# Fitting a nanobody to a DUF4240 domain-containing protein

The nanobody covered a mostly helical surface of its target, a DUF4240 domain-containing protein from Actinomycetes. The site comprised an acidic helix, the loop after it, and a second helical patch from later in the chain.

Target sequence: MLPTPEHEDRFWSLLEEAWAPQSKKTNKARRKLAERRPGKDVDVEDLEEAWEDVQEHLEAACAELTTEELTDLDRVVERKLYNLDRADLQEVTDGSDDGFLYARGFIVAMGRTYYEAAKAEPRLAVPDAEAEEMCYLFAHLNQNRFGTFPETNSGISRESCSNPTGWPTLTN

Starting nanobody: QLQLVESGGGLVQAGGSLRLSCTASGSTYKQGWFRQGPGKEREFVAYIYMSSGNTYYADSVKGRFTISRDNAKNTLYLQMNSLKSEDTAVYYCAANPAGVWYIQVWGKGTRVTVSS

Backbone model:
């Protein structure tokens, strides 16, 4: 099953609402991630620290969602991670299989604008930045509340090297 | 294994107050309260996070319920004020153990009945 545009809009809206209480300085730094010169180093320590609070807001905002709603949000995250599963992005992030998954989690966690910018220009990715929690947030909420890991039935995987179009040697 | 023991449930008139308690056997990442009313799915009430101290509430209880902790007793509280008939439910303590934040453990629940 594919996520709908409405599911995607809901995900990004929830994420932006969770970022909104963070400081003006932090949110300015987050928005400027996409505006960097490709390949230029950036210190994301303040963003990584703020992400802990953003995760709390997301968990609380989603605490009453149904299995169907949480599964639809997990489908969105799964697809966004899958679309970043590419050799050119891994090269910038220099991760192991799990490290690359968590680096893609960071790209999603920073919001739609940065997600689209890094997807279009891999050199905007930040080499040492990770957000493991983003990769499974809605799946873990469903497991915690309902006792089961959700079945997305998507035919794709968030695992590294699973997207054939992102790894040219795998498609040939 | 983390164990949770709730107490403090009972019968109370609308407009009244109750305080629920939950004692945890170990260290936690976050703790909270959920409730399940007759014929309903279990719903979120409140969370508290150990590291940040931040608290979060469902809209239906904001301003009426307060979640808190006594760290010395490793005990979570839910102060419920201005109770309404729709607050009638079995209240469950929930906690995520320290070190395994993605795992959630549940208490057996304590019943709260709000009479009109």
């Amino acid at each position: 099953m594919l996520p709908t545009p409405e599911h995607e809009d809901r995900f990004w809206s929830l994420l932006e609402e969770a970022w909104a209480p963070q400081s003006k300085k932090t949110n300015k730094a987050r928005r400027k991630l996409a505006e960097r010169r490709p390949g230029k180093d950036v210190d994301v320590e303040d963003l990584e620290e703020a992400w802990e609070d953003v995760q709390e807001h997301l968990e609380a905002a989603c605490a009453e969602l149904t299995t169907e709603e949480l599964t639809d949000l997990d489908r969105v995250v799964e697809r966004k991670l899958y679309n970043l599963d590419r050799a050119d992005l891994q090269e910038v992030t220099d991760g192991s299989d799990d490290g690359f998954l968590y680096a893609r989690g960071f790209i999603v966690a920073m919001g739609r604008t940065y997600y689209e910018a890094a997807k279009a220009e891999p050199r905007l990715a930040v080499p040492d930045a990770e957000a493991e929690e983003m990769c499974y947030l809605f799946a873990h909420l469903n497991q915690n509340r309902f006792g089961t890991f959700p079945e997305t039935n998507s035919g794709i995987s968030r695992e590294s090297c699973s997207n054939p179009t992102g790894w040219p040697t795998l498609t040939n | 294994q983390l164990q949770l023991v709730e107490s403090g449930g009972g019968l109370v008139q609308a407009g009244g107050s109750l305080r629920l308690s939950c004692t945890a056997s170990g260290s936690t990442y976050k703790q909270g309260w959920f409730r399940q009313g007759p014929g309903k799915e279990r719903e979120f009430v409140a969370y508290i996070y150990m590291s940040s101290g931040n608290t979060y509430y469902a809209d239906s209880v904001k301003g009426r319920f307060t979640i808190s902790r006594d760290n010395a007793k490793n005990t979570l509280y839910l102060q419920m004020n201005s109770l309404k008939s729709e607050d009638t439910a079995v209240y469950y303590c929930a906690a995520n153990p320290a070190g395994v934040w993605y795992i959630q453990v549940w208490g057996k629940g304590t019943r709260v009945t709000v009479s009109s």

Every structure and binding outcome here was predicted by computer, and none was measured. Each mutant carried one substitution in the working design, the best binder up to that point. Residues are numbered sequentially along each chain, not by an antibody scheme.

## The acidic helix

The first substitution, S52->L, replaced a binder serine that hydrogen-bonded to target E56. Predicted affinity fell sharply, and the mutant was discarded. The model could not place it reliably on the target. Leucine is larger and has no hydroxyl, so it probably crowded the glutamate while depriving it of a partner.

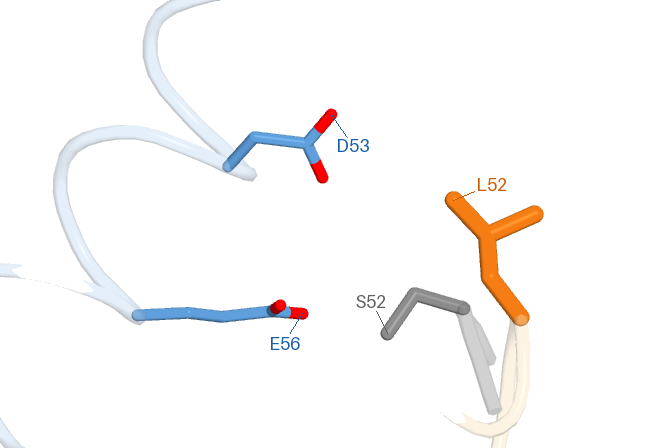
S52->L laid onto the earlier pose near target D53 and E56, with the old side chain in gray, the new one in orange and target residues in blue. The close-ups each come from a single predicted structure, whose polar contacts are dashed; the discussion ignores those that don't recur across predictions.

Binder Y49 lay against target E56 and hydrogen-bonded to target E59. With Y49->N, the modelled interaction became much weaker, so tyrosine stayed. No dependable binding arrangement emerged. Asparagine can form hydrogen bonds, but it was probably too small to fill the space left by the ring.

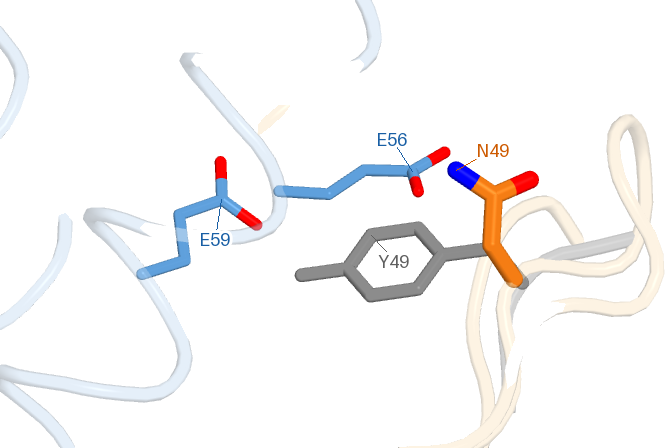
Y49->N overlaid on the earlier pose, with target E56 and E59.

K30->S exchanged a binder lysine that formed a salt bridge with target E59. By the model, this mutant was far less likely to bind, and it was dropped. Its position on the target was uncertain, but a short, neutral serine presumably could not replace the lysine's reach or charge.

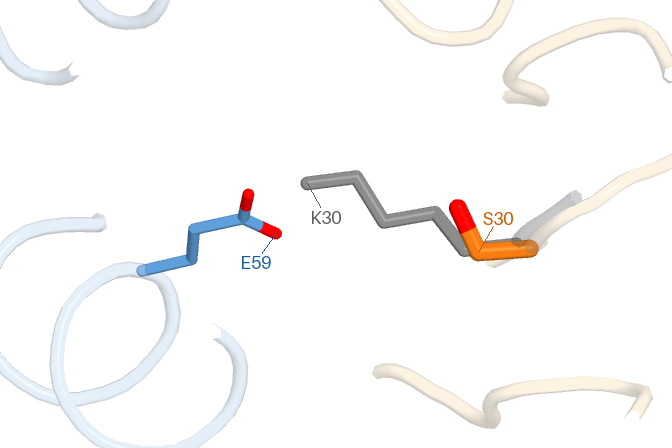
K30->S superimposed on the earlier pose, beside target E59.

## The CDR3 loop and the aromatic contacts

G99->P altered a glycine in the binder's third variable loop, CDR3, that had no consistent contact with the target. Predicted affinity decreased steeply, and glycine was retained. There was no reliable complex, and no direct contact explained the loss. Proline restricts the backbone, so it may have prevented a loop shape that glycine allowed.

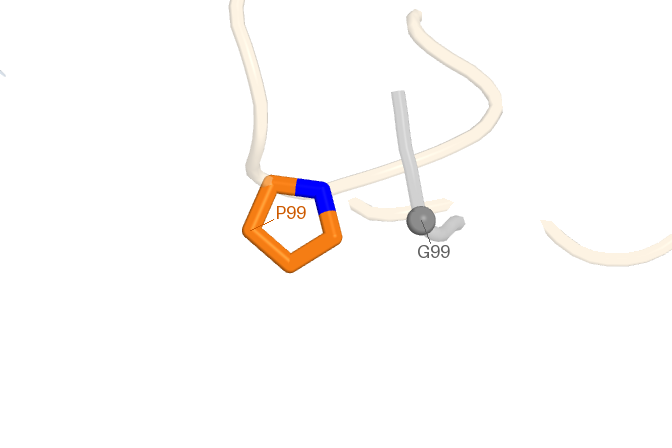
G99->P laid onto the earlier pose, with no target residue close enough to draw.

Binder Y56 rested on target E56, H57 and A60 and also hydrogen-bonded to that glutamate. Y56->H made the modelled interaction far weaker and was not kept. The mutant had no well-defined docking position. Histidine's smaller, more polar ring probably could not span the same stretch of helix.

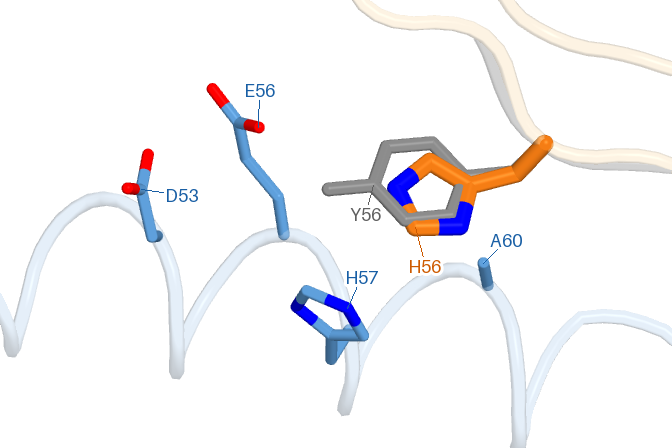
Y56->H overlaid on the earlier pose, with target D53, E56, H57 and A60.

At the second helical patch, Y102->Q replaced a binder tyrosine that leaned on target H140. A large fall in predicted affinity followed, leaving the working design unchanged. The new contacts could not be assigned with confidence. A flexible amide was probably a poor substitute for a flat ring against the histidine.

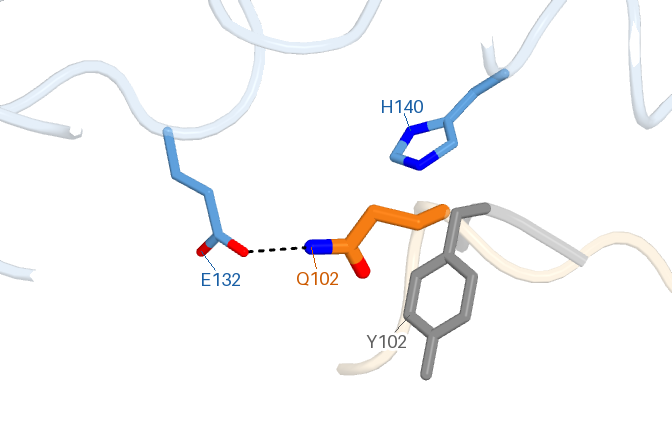
Y102->Q with target E132 and H140.

Binder N96 only grazed target N144. After N96->H, the nanobody was much less likely to bind, by the model, and the mutant was set aside. Its placement was too uncertain to interpret, though the histidine ring may have been too bulky for this position near the base of CDR3.

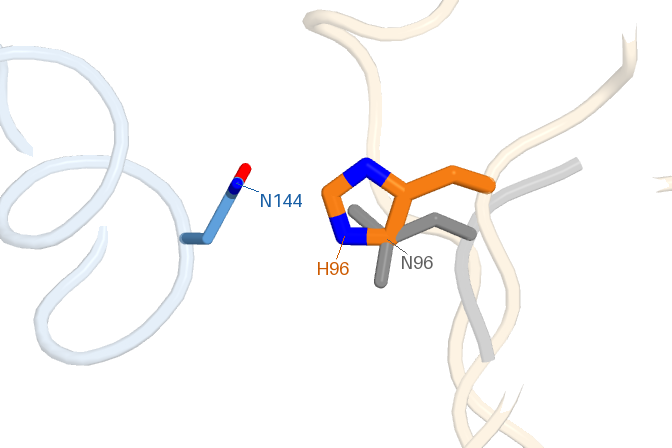
N96->H beside target N144.

## Along the helix's carboxylates

Y49->F removed just the hydroxyl from the binder tyrosine that touched target E56 and hydrogen-bonded to E59. Predicted affinity rose, and this mutant became the working design. The phenylalanine lay against both glutamates. Elsewhere, binder Y29 gained a hydrogen bond to target E59, and binder W101 met target H140. Together with the asparagine result, this suggested that the ring was the useful part of the tyrosine. Losing the hydroxyl may have freed target E59 for another partner.

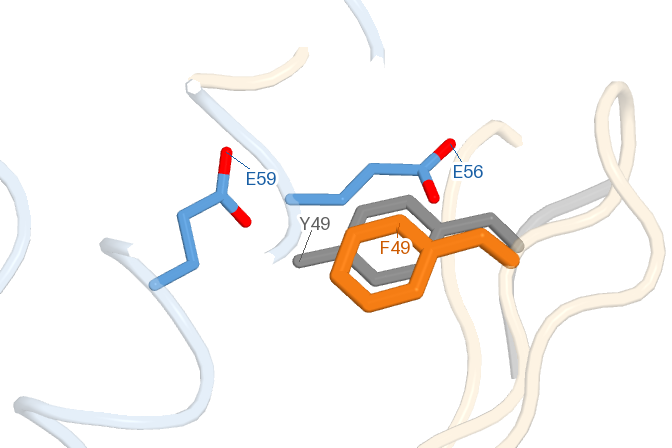
Y49->F with target E56 and E59.

K30->R put a different positive side chain in place of the binder lysine paired with target E59. Predicted affinity was essentially unchanged, so lysine remained. Arginine preserved the salt bridge, and binder N96 gained a hydrogen bond to target N144. In this setting, either residue apparently supplied the charge equally well.

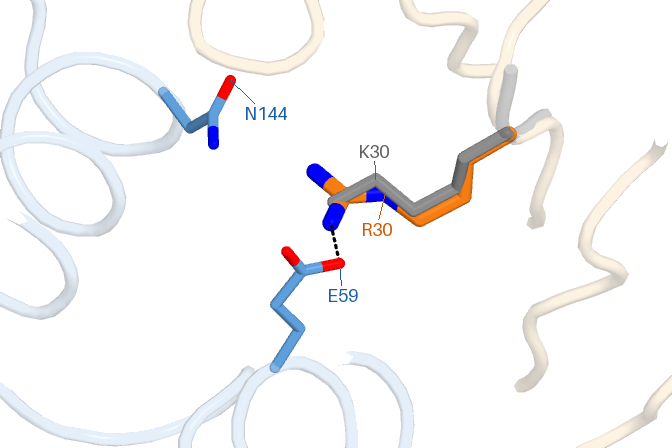
K30->R with target E59 and N144.

Binder S51 had no lasting contact with the target. With S51->R, the modelled interaction got stronger, and the substitution was carried forward. The arginine lay along target E52 and formed salt bridges with target E52, D53 and E56. Binder Y29 also settled against target E59, while binder N96 hydrogen-bonded to target N144. The likely benefit was a long, positive side chain reaching an acidic cluster that serine had left unused.

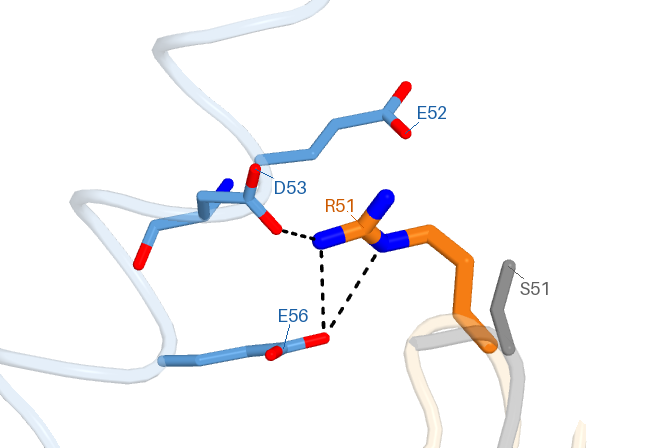
S51->R with target E52, D53 and E56.

N54->Y replaced a binder asparagine that hydrogen-bonded to target E56. Predicted affinity decreased greatly, and the working design kept its asparagine. The tyrosine instead touched and hydrogen-bonded to target H57. Binder Y29 and F49 gained contacts along the helix, but binder F44 lost its backbone hydrogen bond to target E64, and binder Y47 came away from target A60. The larger ring may have shifted the nanobody, with the new contacts failing to make up for those lost.

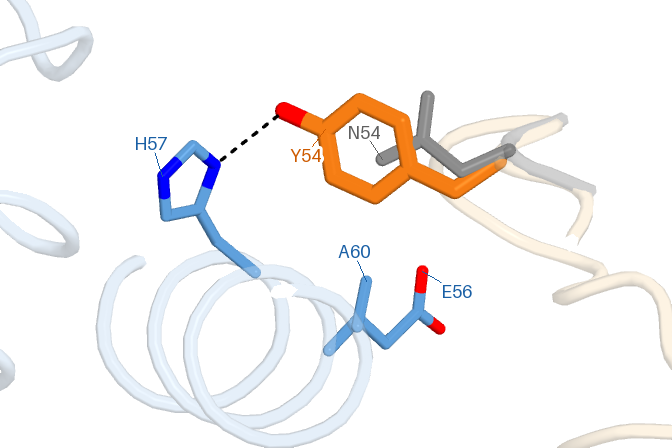
N54->Y with the old binder laid onto the new pose, showing target E56, H57 and A60.

## Between the acidic helix and the second patch

K30->R was tried again, now with R51 in the binder and the lysine still paired with target E59. This time predicted affinity increased, and arginine joined the working design. It kept the salt bridge and added a hydrogen bond to target N144, which also gained one from the backbone of binder Y102. Arginine's broad, charged tip thus linked both parts of the site. R51 may have adjusted the fit enough to allow this, illustrating how a substitution's effect can depend on earlier ones.

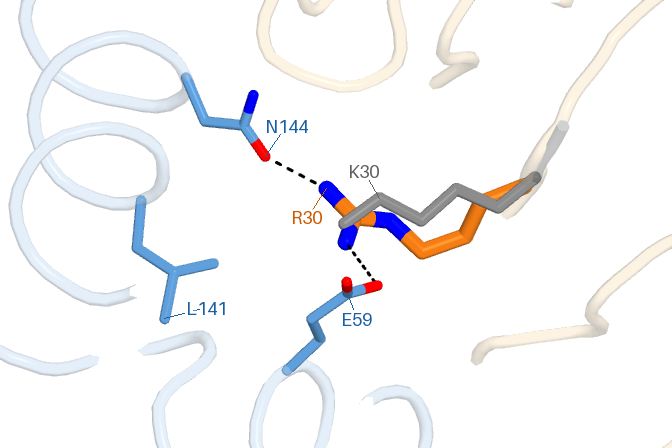
K30->R with target E59, L141 and N144.

In this working design, binder N96 again only brushed target N144. N96->V made binding more likely, by the model, and was adopted. Valine also made little contact, but binder Q104 and W106 gained hydrogen bonds to the backbone of target N144, and binder Y29 gained one to target Q55. Binder W101 lost its packing against target E59 and H140. The benefit was probably indirect: compact valine may have supported a CDR3 shape that the larger histidine could not.

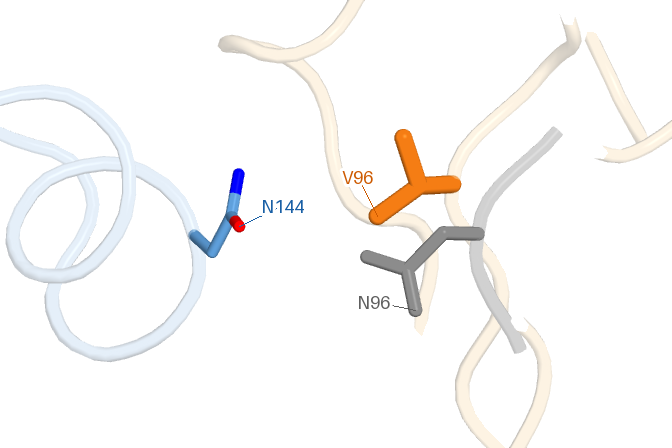
N96->V beside target N144.

F49->Y returned the hydroxyl to the binder ring lying against target E56 and E59. The modelled interaction weakened markedly, so phenylalanine stayed. Tyrosine kept the packing and regained its hydrogen bond to target E59, but binder R30 lost its bond to target N144, and binder Y47 lost contact with target A60. The hydroxyl may have disturbed the arrangement around the glutamate, consistent with the earlier gain on removing it.

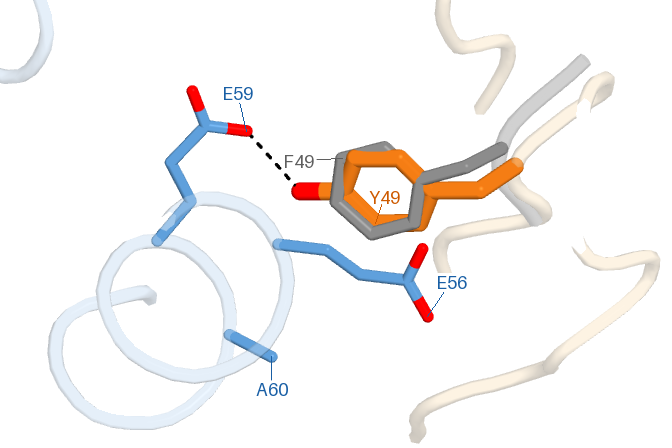
F49->Y with target E56, E59 and A60.

Binder Q104 sat against target N144 and hydrogen-bonded to its backbone. Q104->M left predicted affinity about where it was and was not adopted. Methionine kept the packing without the hydrogen bond, and binder W106 also lost its bond to that backbone. Meanwhile, binder Y56 hydrogen-bonded to target H57, and binder W101 touched target E132. These gains and losses may have balanced.

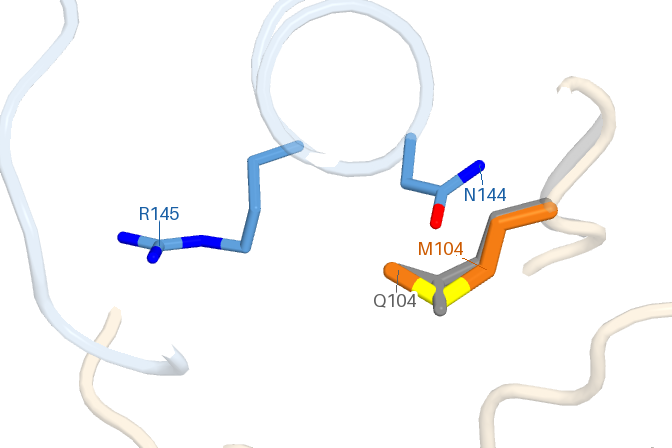
Q104->M with target N144 and R145.

## The whole interface

The best design combined K30->R, Y49->F, S51->R and N96->V. Its interface was modelled with confidence, and its predicted affinity was far above that of the starting nanobody.

Final nanobody: QLQLVESGGGLVQAGGSLRLSCTASGSTYRQGWFRQGPGKEREFVAYIFMRSGNTYYADSVKGRFTISRDNAKNTLYLQMNSLKSEDTAVYYCAAVPAGVWYIQVWGKGTRVTVSS

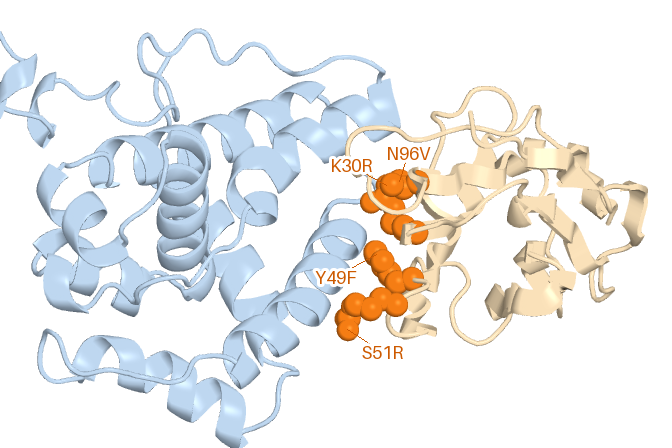
The final complex, with the target in pale blue, the binder in pale orange and side chains that differ from the start as orange spheres.

Along the acidic helix, the predictions favored long, positive side chains: binder R51 for target E52, D53 and E56, and binder R30, once R51 was present, to link target E59 with N144. They also favored a ring without a hydroxyl at binder position 49, and the small hydrogen-bonding residues S52 and N54 facing target E56. Tyrosine was preferred at binder position 56 against the helix and at 102 against target H140. Within the binder's CDR3, valine suited position 96 and glycine suited 99, while 104 tolerated glutamine or methionine.

The binder changes to avoid, by the model, were added bulk at 52 or 54, loss of charge at 30, smaller polar replacements for the rings at 49, 56 or 102, histidine at 96 and proline at 99.